Mutations in a minibinder against the bacterial ribonuclease P protein component

The target is the protein component of bacterial ribonuclease P: MVRFTFPPSCRIRNRSEYDRVFAAGKSRHTANFRVVIAPAEGDSSRLGLVVSRKVGKAHTRNRVKRLTREWFRLNRHSFISAMDLVVVAKPGAAKLSFNELTLELETVIERWRRDSQSHS

The starting design is a minibinder of 69 residues: PLQTFDDFEREFDGDDGLEMFRSMKESMRAWARENGLDPDDALAVARAGAEKSPMFRFMYDVMRDLANQ

Every structure, and every gain, loss or lack of change described here, is computed rather than measured.

The first variant carries p.Asp65Pro in the binder's third helix, where the aspartate forms a salt bridge with target Arg34. It underperforms the starting design, the initial reference, in silico. Pro65 makes a backbone hydrogen bond to target Lys54, but the bridge is gone, as is the backbone pairing of binder Asp13 with target Val51. The lost charge and proline's poor fit in helices may both contribute.

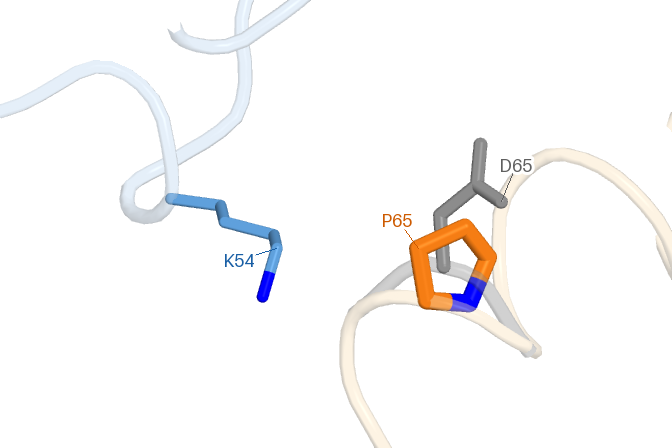
The p.Asp65Pro site beside target Lys54, with the old side chain in gray, the new one in orange and target residues in blue. Dashes in these pictures mark polar contacts in a single prediction; the text goes by what most predictions agree on, which may be fewer bonds.

The mutations p.Asp13Pro, p.Phe21Met and p.Met55Phe come together. Binder Asp13, in a loop, pairs with the backbone of target Val51 and bridges to target Arg61 and Lys65; binder Phe21 has no stable contact, and Met55 only grazes the target. This variant underperforms in silico. Phe55 settles against target Phe22, and Pro13 touches target Arg53, Arg61 and Lys65. Proline has neither a charge nor an amide hydrogen, which could explain the lost bridges and pairing, although its effect is not isolated.

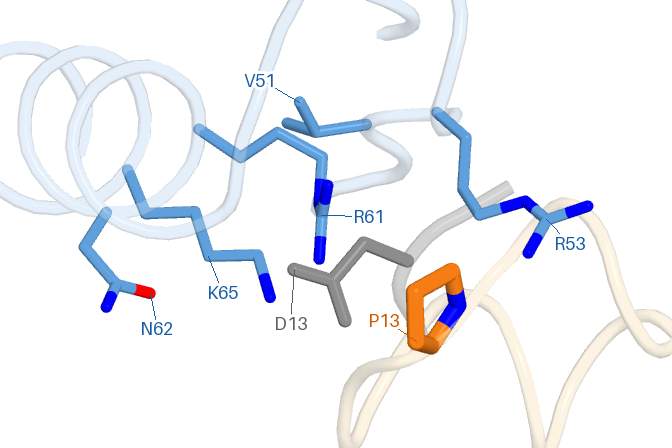
The p.Asp13Pro site with target Val51, Arg53, Arg61, Asn62 and Lys65.

In the third helix, p.Phe58Tyr adds a hydroxyl to a ring that rests on target Phe22, Val36, Val86 and Val88. In silico, the variant underperforms by a wide margin. Tyr58 keeps these neighbors except Val88. The likely difficulty is placing a polar group in a hydrophobic patch that offers it no good hydrogen-bonding partner.

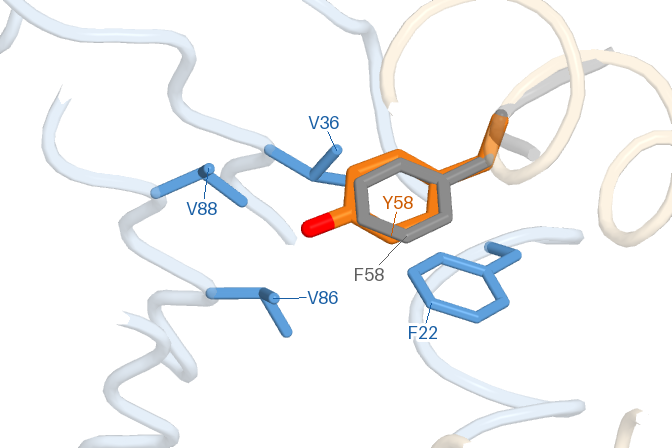
The p.Phe58Tyr site with target Phe22, Val36, Val86 and Val88.

Another variant combines p.Asp13Glu, p.Met20Thr and p.Asp65Tyr. In the reference, Asp13 engages target Val51, Arg61 and Lys65, Met20 in the first helix lies against target Tyr18, and Asp65 bridges to target Arg34. The combination greatly underperforms in silico. No reliable placement on the target emerges, so contacts cannot explain the result or single out a mutation.

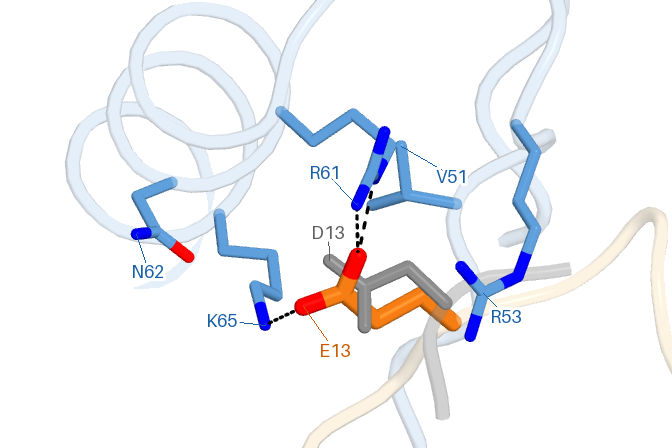
The p.Asp13Glu site with target Val51, Arg53, Arg61, Asn62 and Lys65.

With p.Phe12Val, p.Ser27Ala and p.Asp65His, the binder replaces a strand residue lying on target Val50 and Ser52, a serine hydrogen-bonded to target Arg15, and the aspartate paired with target Arg34. It underperforms the reference heavily in silico. Val12 retains only target Val50, Ala27 rests against target Arg15, and His65 meets target Lys90. Reduced hydrophobic coverage and lost polar interactions are both plausible causes.

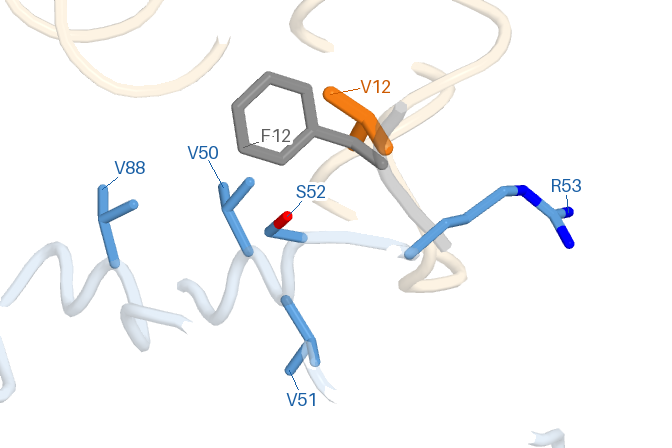
The p.Phe12Val site with target Val50, Val51, Ser52, Arg53 and Val88.

The mutation p.Ser23Gln lengthens a first-helix residue that touches target Arg15 and hydrogen-bonds to it through both side chain and backbone. This variant outperforms the starting design in silico and becomes the reference. Gln23 bonds to the backbone of target Arg15, and binder Gln69 gains contact with target Lys54. The longer amide may help by reaching the main chain, usually a less mobile partner than an arginine side chain.

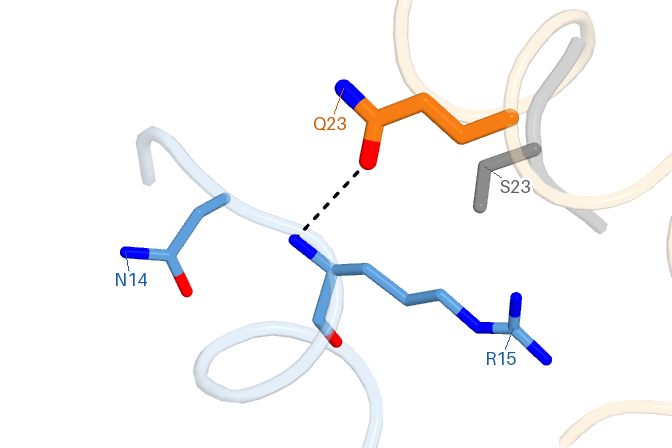
The p.Ser23Gln site with target Asn14 and Arg15.

Further along that helix, p.Trp31Tyr changes a residue with no lasting target contact. The result outperforms the reference in silico, so Tyr31 is carried forward with Gln23. The tyrosine also stays off the target, but binder Met20 gains target Val50, and binder Met24 exchanges target Arg15 for Tyr18 and Phe22. The benefit is presumably indirect, with the smaller ring perhaps letting the helix settle differently.

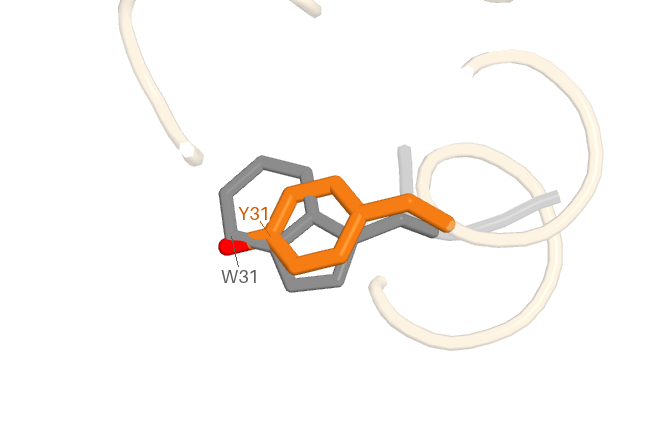
The p.Trp31Tyr site, with no target residue near enough to be drawn.

The mutation p.Ser27Glu puts a negative charge where the serine hydrogen-bonds to target Arg15. In silico, it underperforms substantially. Glu27 forms a salt bridge with that arginine, but binder Asp16 loses its bridge to target Arg69, binder Met20 leaves target Val50, and binder Gln23 loses a bond to the backbone of target Arg13. In this arrangement, the new pair seems to come at the expense of other contacts.

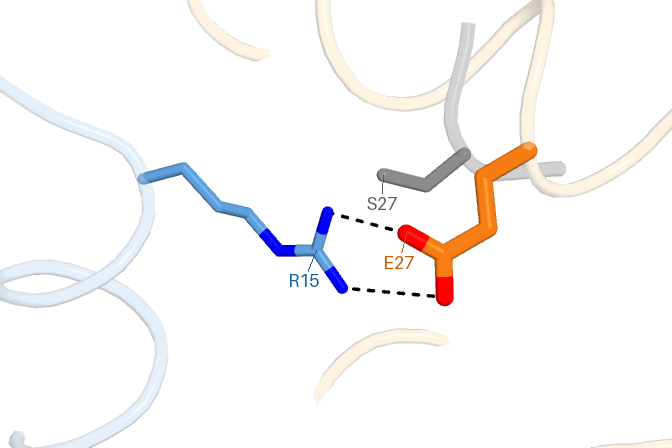
The p.Ser27Glu site with target Arg15.

Near the binder's amino terminus, p.Phe5Trp enlarges a loop residue that makes no persistent contact with the target. The variant underperforms in silico. Trp5 makes none either, and although contacts appear elsewhere, including one between binder Met20 and target Phe22, they do not explain the decline.

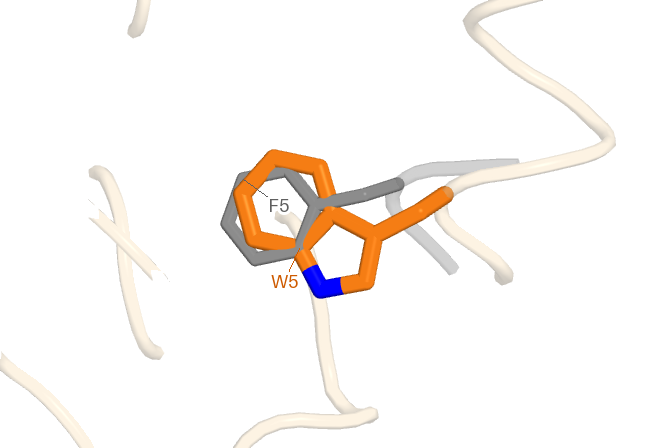
The p.Phe5Trp site, with no target residue close enough to show.

The mutation p.Gly14Asp adds an acid to the loop after the binder's strand, at a position with no regular target partner. Variant and reference perform about equally in silico, and the glycine stays. Asp14 finds no partner, suggesting that extra negative charge achieves little unless it is positioned to meet a basic residue.

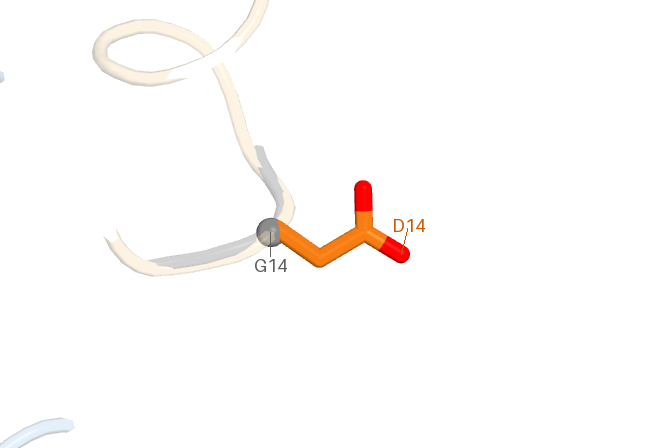
The p.Gly14Asp site, with no target residue within drawing range.

The next variant joins p.Ser27Gln, p.Arg64Ile and p.Leu66Asn. Binder Ser27 bonds to target Arg15, while in the third helix Arg64 lies near the similarly charged target Arg34 and Leu66 brushes target Ser52 and Lys54. The variant underperforms sharply in silico. Gln27 scarcely reaches target Asp19, Ile64 has no stable contact, and Asn66 makes a backbone hydrogen bond to target Lys54. Any relief of repulsion may be outweighed by losing the serine's bond and the bridge from binder Asp16 to target Arg69.

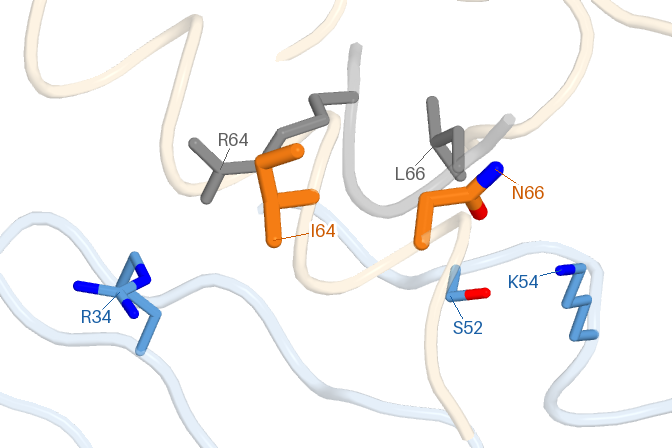
The p.Leu66Asn and p.Arg64Ile sites with target Arg34, Ser52 and Lys54.

The reversion p.Gln23Ser is combined with p.Met55Gln and p.Arg64Ile. In the reference, Gln23 bonds to the backbones of target Arg13 and Arg15, Met55 rests on target Phe22, and Arg64 sits near target Arg34. Together the mutations underperform in silico. Ser23 bonds to target Asp19, Gln55 bonds to the backbone of target Phe22, and Ile64 stays clear. Meanwhile the binder's acidic loop loses interactions with target Val51, Arg61 and Arg69, a possible cause that cannot be assigned to one mutation.

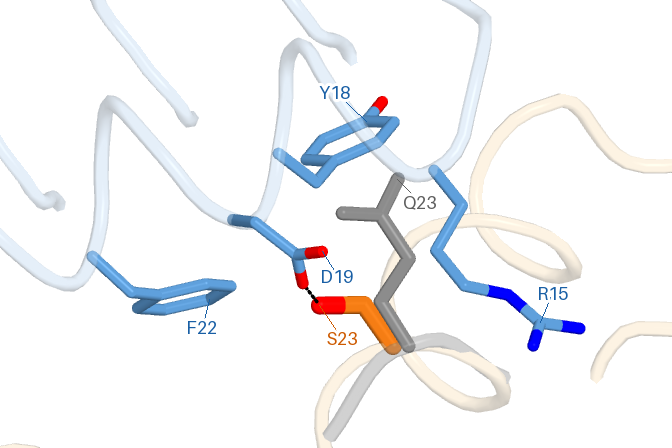
The p.Gln23Ser site with target Arg15, Tyr18, Asp19 and Phe22.

Within that loop, p.Asp15Glu extends a side chain that forms salt bridges with target Lys65 and Arg69. It underperforms the reference in silico. Glu15 keeps neither bridge and only skims target Arg11. Since the charge is unchanged, the placement of the carboxylate probably matters.

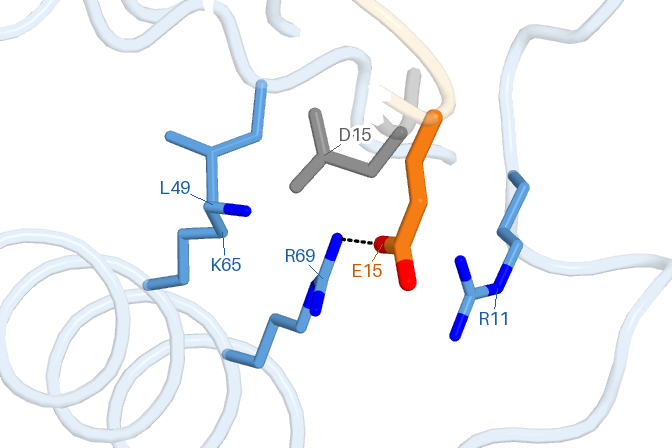
The p.Asp15Glu site with target Arg11, Leu49, Lys65 and Arg69.

A variant with p.Asp15Gly, p.Met24Leu and p.Ser27Gln replaces the same bridging aspartate, a methionine lying against target Tyr18 and Phe22, and the serine bonded to target Arg15. In silico, this set underperforms. Gly15 has no lasting contact, Leu24 hardly meets the target, and Gln27 touches target Arg15 without the hydrogen bond. Lost charge pairing and looser hydrophobic packing could each play a part.

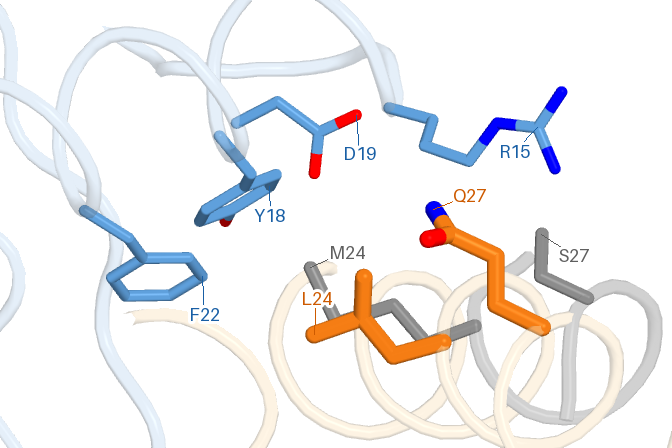
The p.Met24Leu and p.Ser27Gln sites with target Arg15, Tyr18, Asp19 and Phe22.

The mutation p.Leu2Gln places a polar side chain in the amino-terminal loop, where the leucine lightly touches target Lys54. The variant is roughly level with the reference in silico and is not retained. Gln2 has no stable target contact, consistent with a peripheral position.

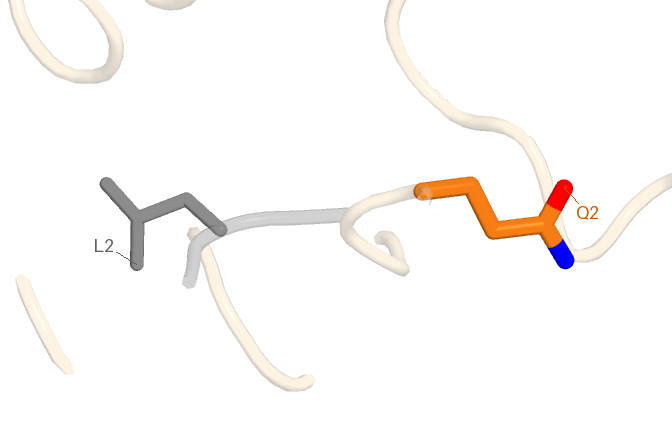
The p.Leu2Gln site, with no target residue near enough to appear.

In the binder's strand, p.Phe12Thr substitutes a small polar residue for the ring resting on target Val50. The variant strongly underperforms in silico. Thr12 still touches that valine and adds a backbone hydrogen bond to target Arg53, but binder Asp15 and Asp16 lose their bridges to target Arg69. The ring's bulk may help position the adjacent loop, which would also fit the earlier variant containing Val12.

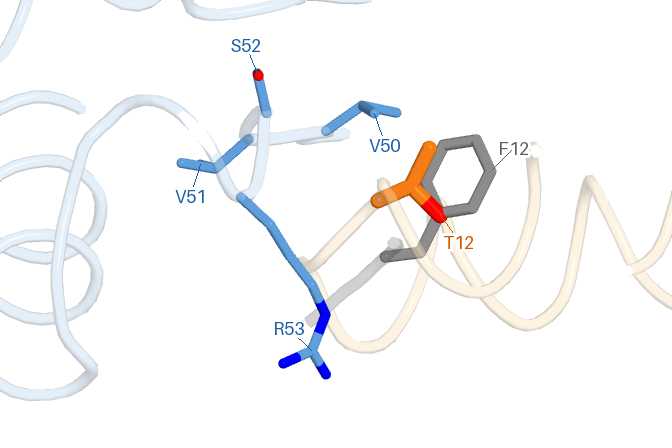
The p.Phe12Thr site with target Val50, Val51, Ser52 and Arg53.

The mutation p.Glu11Lys reverses the charge of a strand residue whose backbone pairs with that of target Arg53. It underperforms by a large margin in silico. Lys11 preserves this pairing, but the one between binder Asp13 and target Val51 disappears. A positive side chain is probably unwelcome near target Arg53 and Lys54, even where the direct contact runs through the backbone.

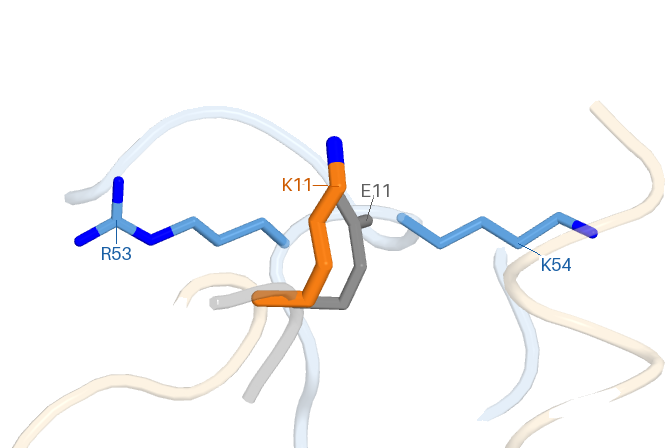
The p.Glu11Lys site with target Arg53 and Lys54.

Another combination comprises p.Arg10Met, p.Ser27Glu and p.Glu34Gln. Binder Arg10, in the strand, makes a backbone hydrogen bond to target Arg53; in the first helix, Ser27 bonds to target Arg15 and Glu34 has no regular target partner. This variant outperforms the reference in silico and replaces it. Met10 lies against target Val50, Glu27 bridges to target Arg15, and Gln34 stays off the target. The binder also shifts, so that its Glu9 and Glu11 pair with the backbones of target Arg53 and Val51, roles previously held by its Glu11 and Asp13. Exchanging a positive residue for a hydrophobic one may favor this new register, but no mutation can be credited alone. Because p.Ser27Glu by itself underperforms substantially, its value seems to depend on context.

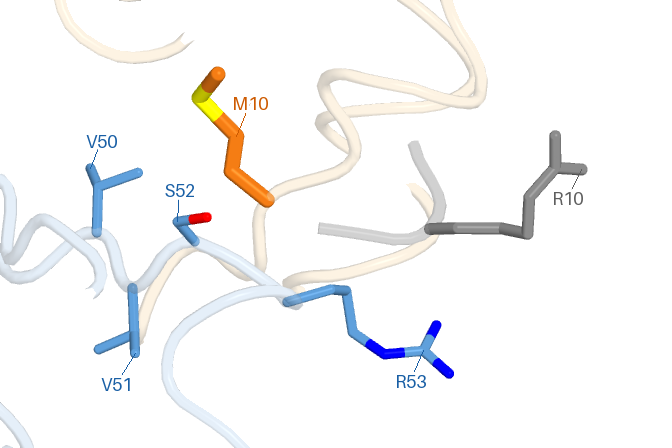
The p.Arg10Met site with target Val50, Val51, Ser52 and Arg53.

This last variant is the best overall and far outperforms the starting design in silico, with a confidently predicted interface. It carries p.Arg10Met, p.Ser23Gln, p.Ser27Glu, p.Trp31Tyr and p.Glu34Gln: PLQTFDDFEMEFDGDDGLEMFRQMKEEMRAYARQNGLDPDDALAVARAGAEKSPMFRFMYDVMRDLANQ

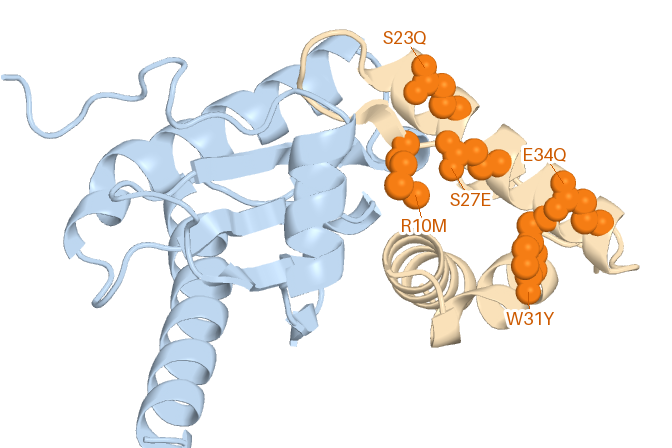
The whole final complex, with the target in pale blue, the binder in pale orange and side chains that differ from the start as orange spheres.

The predictions favor a binder whose strand and flanking loops pair with the backbone of target Leu49, Val51 and Arg53 while presenting acids to the surrounding basic residues. In the final model, binder Glu9 bridges to target Arg53, Glu11 to target Arg61 and Lys65, Asp13 to target Arg69, and Asp15 to target Arg13. Between them, the bulky hydrophobic Met10 and Phe12 cover target Val50. In the binder's first helix, Met20 meets target Tyr18, and Met24 and Glu27 engage target Arg15. Binder Gln23 and Tyr31 each help when introduced, although neither is among the final contacts. The third helix places nonpolar Phe58 on target Phe22, Val36 and Val88, and the acids Asp61 and Asp65 against target Arg34.

The predictions disfavor a hydroxyl on the binder's ring at position 58, a small residue at 12, a positive charge at 11 and, less clearly, proline in the pairing segment or third helix. Acids are favored where their length and position suit a basic partner, and a new salt bridge is not expected to strengthen binding if it displaces contacts elsewhere.